The target is a YhcH/YjgK/YiaL family protein from Eubacteriales, and the binder is an 89-residue minibinder.

Target sequence: MISSSIYTNEDLGKYPEGIQKALEYLMSRDFTQMEPGTYAIDGKDIYAMVMDITTCASADKRPEIHKKYADVQFVAKGREMLGYAPDIGDLTVADGKEEGDIYFYDDVGDESFLIATKGCYNIFFPNDIHRPGCMVDHPGKVRKVVVKVSMDRV

Starting binder: GREVSEEDARRVYELLRELSFEGFMEFNQNFPGLGFDMNEVYQLMKPAEEGDEEKFVEAFRKIASYQGITAEEAEEMIRKLREYVKANQ

Modelled complex:
Amino acid sequence: MISSSIYTNEDLGKYPEGIQKALEYLMSRDFTQMEPGTYAIDGKDIYAMVMDITTCASADKRPEIHKKYADVQFVAKGREMLGYAPDIGDLTVADGKEEGDIYFYDDVGDESFLIATKGCYNIFFPNDIHRPGCMVDHPGKVRKVVVKVSMDRV
Amino acid sequence: GREVSEEDARRVYELLRELSFEGFMEFNQNFPGLGFDMNEVYQLMKPAEEGDEEKFVEAFRKIASYQGITAEEAEEMIRKLREYVKANQ
């Protein structure tokens, strides 16, 4: 996984082409002025989901992975906490749906948590178990963008 | 705005019972103003596919609260969803 910010002004050339394209998209718009919904960036290979959420306790969120797409999770406004644990092959998927490219765990053992605020992005690859939508101190509103990048472009 | 009622959630349940998982994914991805991620799509479709109306109603109302979906927005979703189901019969 990679945790950074669009405000670092770092050279994006170090990222895979699909991730670079996702980050360029995230830098090009004011997402607080967009309607929630799904937006194509490059066909079905790269697309964005713009969402408003109210964060909740981490116990009420399930750890998840994706096998066909990487997630670029971005905060446009508000604060979100995200859980993270690497998939080292010692856990069993509890349930999921191949059609949705989504798989869940019941427990991930040692889990790290990251605080994301405006301009923060967190990149989760298929080996990165993540728990999005968690509150920091109390429930709060977040405008977030999740860019899905096909692993064929990574 | 007015919160989503149990009756609104039951109307959504009835419509999702007529869709496959892939059908609701397609609806969700093609209708602006609604932004369920795949976690939420899964939470709705699982009880819908199982025929568990009570679990569905609870899940939908929790997700609507989580996303700040009003009763008016749910009614618009129901209208669009009904049209989608009809077009795929």

The site is built mostly from strands, with neighboring loops and helices. It mixes nonpolar target residues such as M49, M51 and F104 with charged ones such as K61, R62, E64, D95, K97 and K148. All structures here are predicted, and every binding outcome is computed from them rather than measured. Each variant alters the baseline, the best binder so far.

## Variant 1: F21→M

Problem: Binder F21, in helix 2, rests against target K97, E99 and G100. Consider F21→M. Does it raise, lower, or preserve predicted binding?

Solution: It lowers it sharply, and F21 stays. The variant cannot be placed reliably on the target. A flexible methionine probably fails to replace the broad face of an aromatic ring.

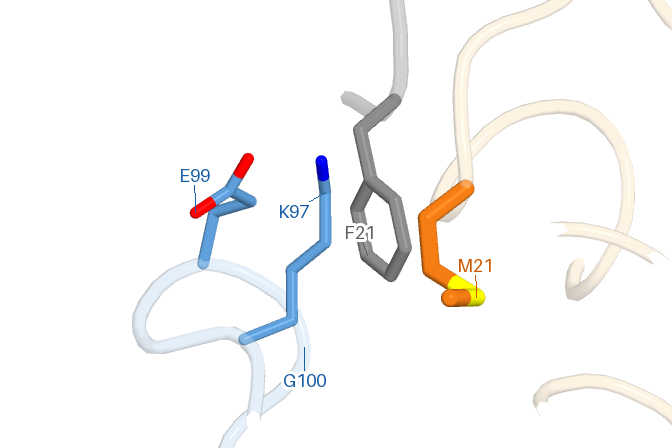
F21→M beside target K97, E99 and G100, with the old side chain gray, the new one orange and target residues blue. Each close-up shows one of several predicted models, with close polar atoms joined by dashes; some don't hold up in repeat predictions, and the text doesn't count them.

## Variant 2: G35→Q/N39→Q

Problem: Binder loop residue G35 grazes target M51, while N39, in helix 3, hydrogen-bonds to target E64 and lies against F104. Would G35→Q/N39→Q strengthen the modelled grip?

Solution: Yes, predicted binding strengthens, and this becomes the baseline. Q35 meets target G37. Q39 keeps both old contacts and also reaches target R62, hydrogen-bonding to its backbone, plausibly thanks to glutamine's extra length. The binder shifts: its D37 gains a salt bridge with target K61, while its Y66 loses contacts at target I53, T54 and K61. Neither substitution can be credited alone.

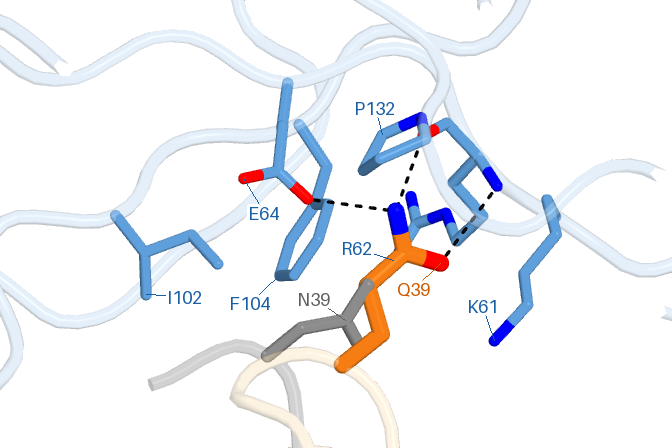
N39→Q with target K61, R62, E64 and F104.

## Variant 3: Q35→R/Y66→P

Problem: Binder Q35 touches target G37, and Y66, in helix 4, only brushes target T54 and K61. Does predicted binding rise after Q35→R/Y66→P?

Solution: No, it falls, and the baseline stands. R35 finds no lasting partner, although the P66 backbone hydrogen-bonds to target T54. The lost loop contact may matter, or proline may strain the helix.

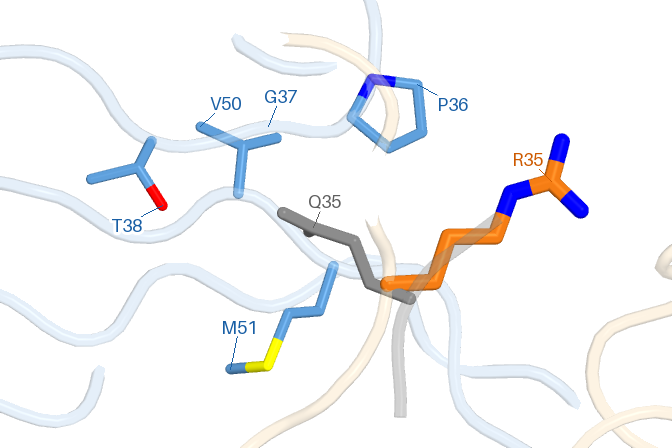
Q35→R with target P36, G37, T38 and M51.

## Variant 4: Q39→D/Q43→R

Problem: Binder Q39 engages target R62, E64 and F104, and Q43, a turn further along helix 3, skims target D60. Following Q39→D/Q43→R, how does the binder compare with the baseline?

Solution: It is predicted to bind worse and is dropped. D39 gains a salt bridge with target R62 but loses the hydrogen bond to E64, and R43 brings a positive charge against that same arginine. Binder Y42 also loses its hydrogen bond to target D95. These costs seem to outweigh the new bridge.

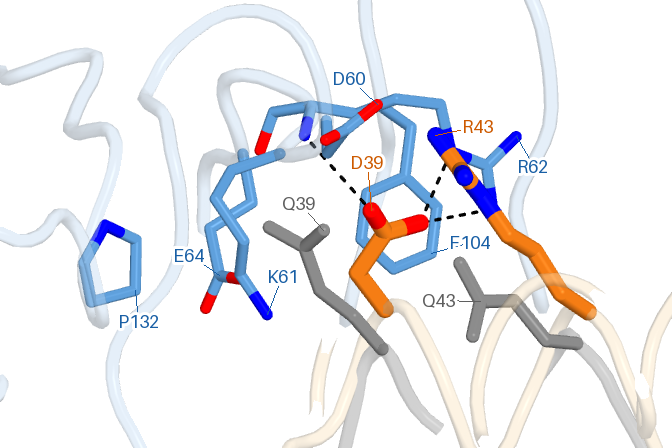
Q39→D/Q43→R with target D60, R62, E64 and F104.

## Variant 5: L34→F

Problem: Binder loop residue L34 has no consistent contact with the target. Is predicted binding after L34→F increased, decreased, or unchanged?

Solution: Essentially unchanged, so the baseline keeps leucine. F34 does not engage the target either, which likely explains why the larger side chain makes little difference.

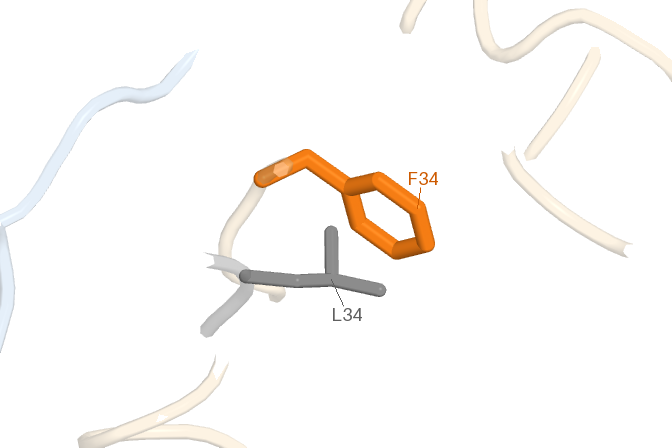
L34→F, with no target residue near enough to be drawn.

## Variant 6: Q29→Y/Q35→P

Problem: Binder Q29, in helix 2, hydrogen-bonds through its backbone to target T38, and Q35 sits against target G37. What impact does Q29→Y/Q35→P have on computed binding strength?

Solution: It is about the same, and neither substitution is kept. Y29 retains the backbone bonds, which need no particular side chain, and adds contact with target M49. P35 lies against target P36 and M51 instead of G37. The contacts do not explain why the added packing brings no gain.

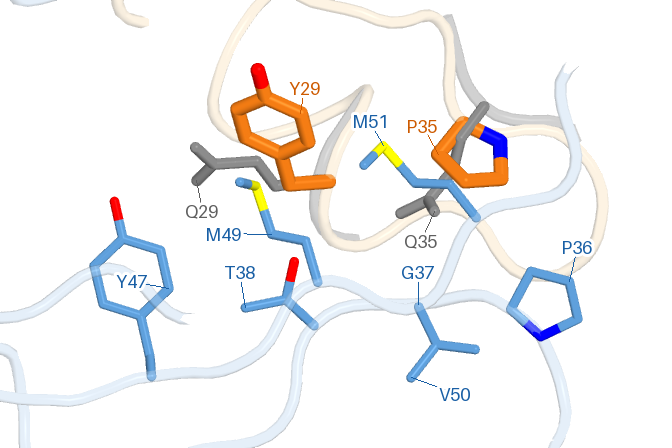
Q29→Y/Q35→P with target P36, G37, T38, M49 and M51.

## Variant 7: Q35→T/Q39→Y

Problem: Binder Q35 contacts target G37, and Q39 hydrogen-bonds to target E64 and the R62 backbone. Consider Q35→T/Q39→Y. Does it raise, lower, or preserve predicted binding?

Solution: It roughly preserves it, and the baseline stays. T35 adds a hydrogen bond to target T38 and packing against M49 and M51. Y39 holds on to target R62 and F104 but loses E64, and binder D37 loses its bridge to target K61. Gains and losses may cancel.

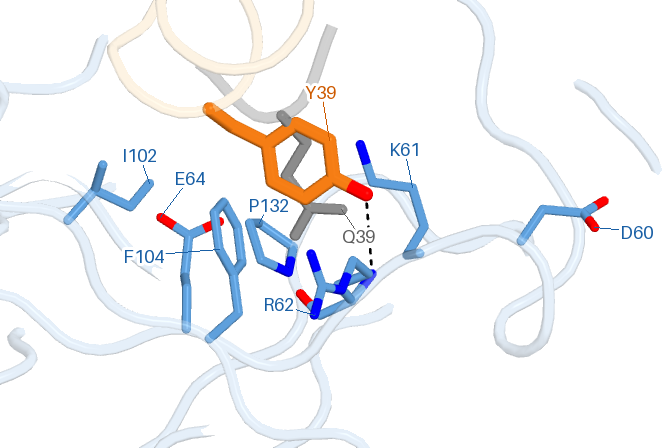
Q39→Y with target K61, R62, E64 and F104.

## Variant 8: L34→F/M38→E

Problem: Binder L34 has no stable target partner, and M38, in helix 3, only grazes target G100 and I102. Would L34→F/M38→E strengthen the modelled grip?

Solution: Yes, predicted binding strengthens, and both substitutions enter the baseline. E38 rests on target M49 and forms a salt bridge with K148, apparently outweighing the nearby negative charges of target E64 and D71. F34 still has no partner and changed little alone, so E38 is the likely source of the gain.

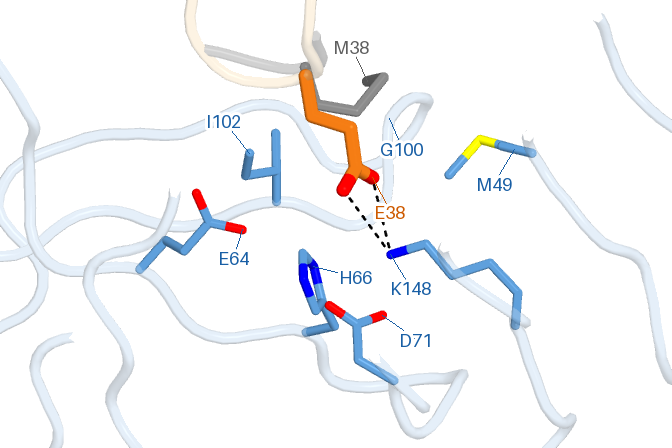
M38→E with target M49, E64, D71 and K148.

## Variant 9: F21→Y/E40→S

Problem: Binder F21 covers target K97, E99 and G100, while E40, in helix 3, just reaches target K61. Does predicted binding rise after F21→Y/E40→S?

Solution: Yes, it rises, and both are carried forward. Y21 keeps the ring's contacts, and S40 makes none that persist. Elsewhere, binder Q35 settles against target G37 and hydrogen-bonds to T38. Contacts at the substituted positions do not explain the gain or show which change produces it.

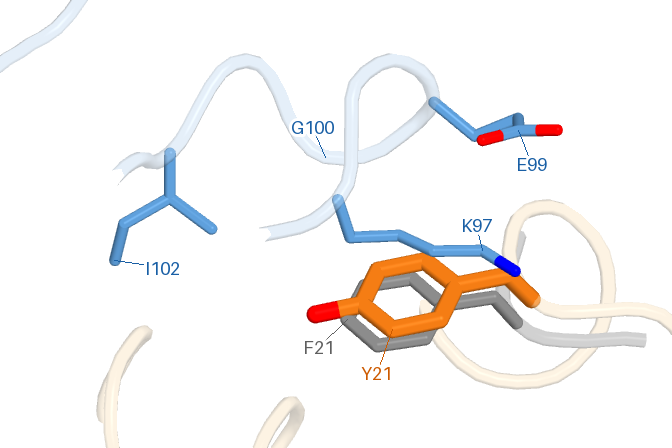
F21→Y with target K97, E99, G100 and I102.

## Variant 10: Y42→K/Y66→F

Problem: Binder Y42, in helix 3, hydrogen-bonds to target D95 and lies across D95, G96, K97 and F104. Binder Y66 now touches target C56. Following Y42→K/Y66→F, how does the binder compare with the baseline?

Solution: It is predicted to bind far worse and is discarded. No trustworthy bound arrangement emerges. Losing the well-connected Y42 ring and putting a positive charge near target K97 is the likelier cause, though the substitutions are not tested separately.

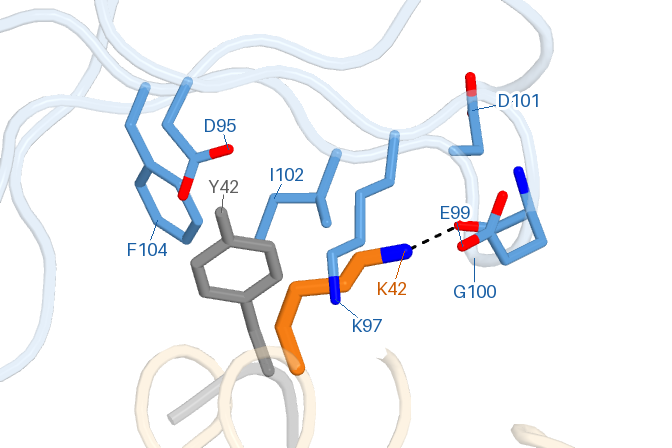
Y42→K with target D95, K97, I102 and F104.

## Variant 11: E49→K

Problem: Binder E49, in helix 3, forms a salt bridge with target K97. Is predicted binding after E49→K increased, decreased, or unchanged?

Solution: Decreased, so E49 stays. K49 makes no lasting target contact. Two lysines cannot form a salt bridge, and this single substitution suggests that the original charge pair helps hold the complex together.

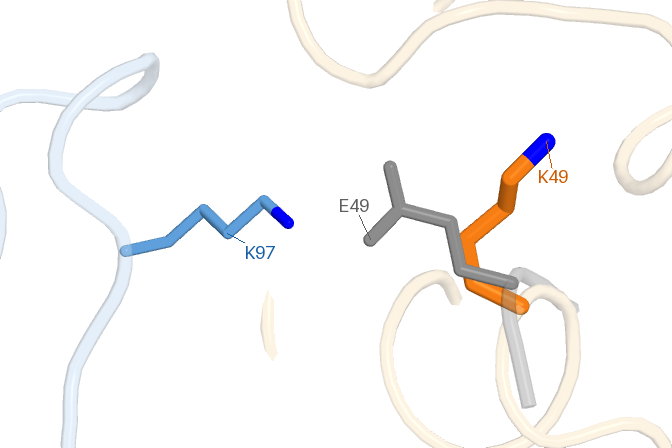
E49→K with target K97.

## Variant 12: E22→W/Q39→F

Problem: Binder E22, in helix 2, lies against the like-charged target E99. Binder Q39 hydrogen-bonds to target E64 and the R62 backbone. What impact does E22→W/Q39→F have on computed binding strength?

Solution: It decreases greatly, and the baseline holds. W22 still touches target E99. F39 leans on target K61, R62 and F104 but makes neither hydrogen bond. The tolerated Y39 of variant 7 kept the backbone bond, so lost polarity may matter more than ring size, although bulky W22 could also be responsible.

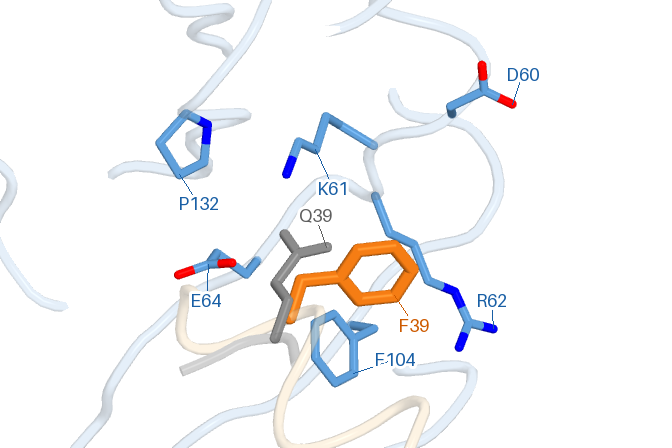
Q39→F with target K61, R62, E64 and F104.

## Variant 13: Y21→F/Y66→R

Problem: Binder Y21 rests on target K97, E99 and G100, and Y66 on target C56. Consider Y21→F/Y66→R. Does it raise, lower, or preserve predicted binding?

Solution: It approximately preserves it, and the baseline is retained. F21 makes the same contacts as tyrosine, suggesting that either ring serves. R66 still touches target C56, and its backbone hydrogen-bonds to target T54.

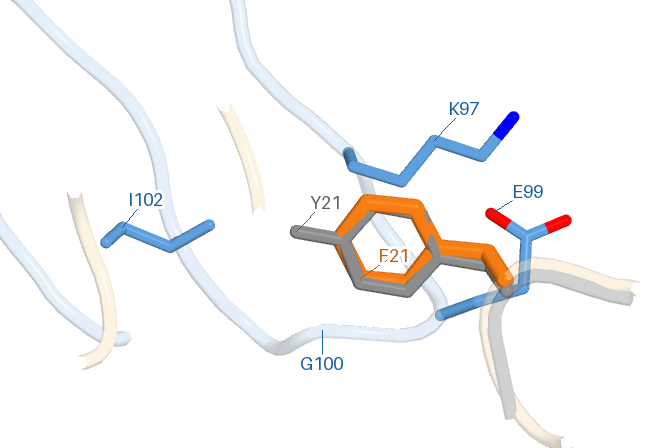
Y21→F with target K97, E99, G100 and I102.

## Variant 14: D37→K/E38→R

Problem: Binder loop residue D37 pairs with target K61, and E38 pairs with target K148 while touching M49. Would D37→K/E38→R strengthen the modelled grip?

Solution: No, the predicted grip is far weaker, and both acids stay. The variant has no dependable placement on the target. Reversing both charges presumably turns two salt bridges into repulsions, though each substitution's share is unknown.

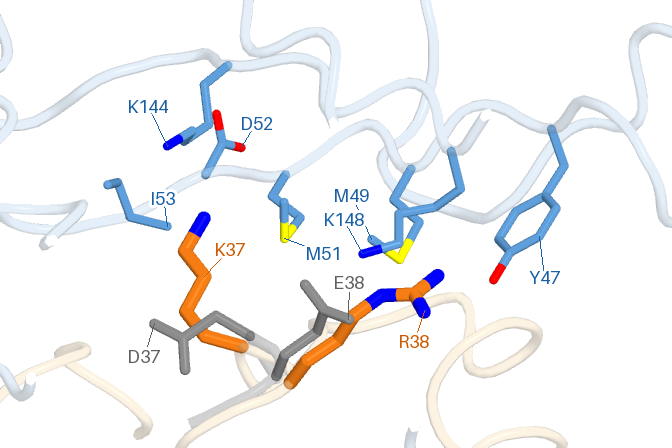
D37→K/E38→R, laid onto the earlier design's pose, with target M49, M51, D52, K144 and K148.

## Variant 15: Y66→S

Problem: Binder Y66 sits against target C56. Does predicted binding rise after Y66→S?

Solution: Yes, it rises, and this becomes the baseline. S66 only brushes target T54, but neighboring binder Q67 now settles against that residue, while binder Q35 loses its hydrogen bond to target T38. A small side chain may let helix 4 fit better. Q67 also gained this contact in variant 13 without a net benefit, so the contacts do not fully explain the result.

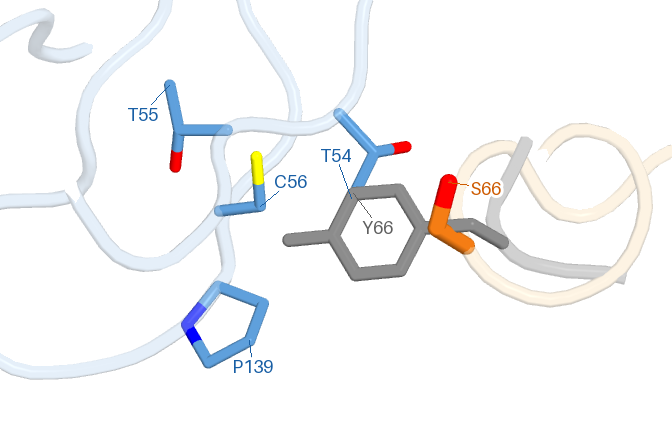
Y66→S with target T54, T55, C56 and P139.

## The resulting design

Variant 15 is the best overall and is predicted to bind far better than the starting binder, with a confidently modelled interface. It carries F21→Y/L34→F/G35→Q/M38→E/N39→Q/E40→S/Y66→S.

Final binder: GREVSEEDARRVYELLRELSYEGFMEFNQNFPGFQFDEQSVYQLMKPAEEGDEEKFVEAFRKIASSQGITAEEAEEMIRKLREYVKANQ

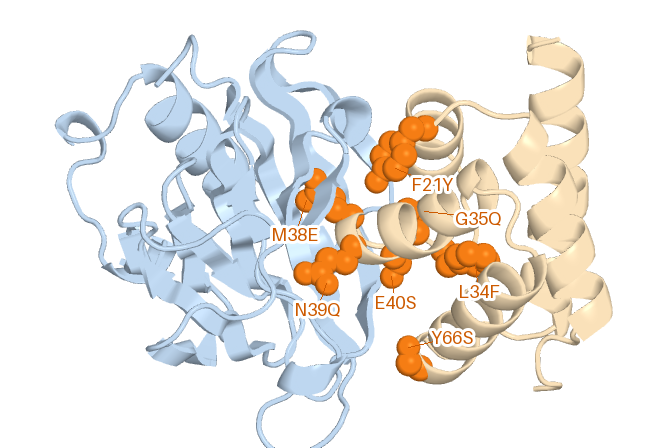
The whole final complex, with the target pale blue, the binder pale orange and side chains that differ from the start as orange spheres.

## What does this target want from a binder?

The predictions favor aromatic rings along the target stretch from D95 to G100: tyrosine or phenylalanine at binder position 21, and tyrosine at 42. They favor acids at binder positions 37, 38 and 49, facing target K61, K148 and K97 respectively. At binder position 39 they favor glutamine, which can hydrogen-bond to both target E64 and the R62 backbone.

Elsewhere on the binder, serine is preferred to tyrosine at 66, position 34 appears to matter little, and 29 and 35 accept some alternatives. The predictions argue against removing the rings at 21 or 42, reversing the paired acids, or placing a positive charge beside target R62. Aspartate and phenylalanine at 39 also look unfavorable. Apart from F21→M and E49→K, these warnings rest on paired substitutions and are less certain.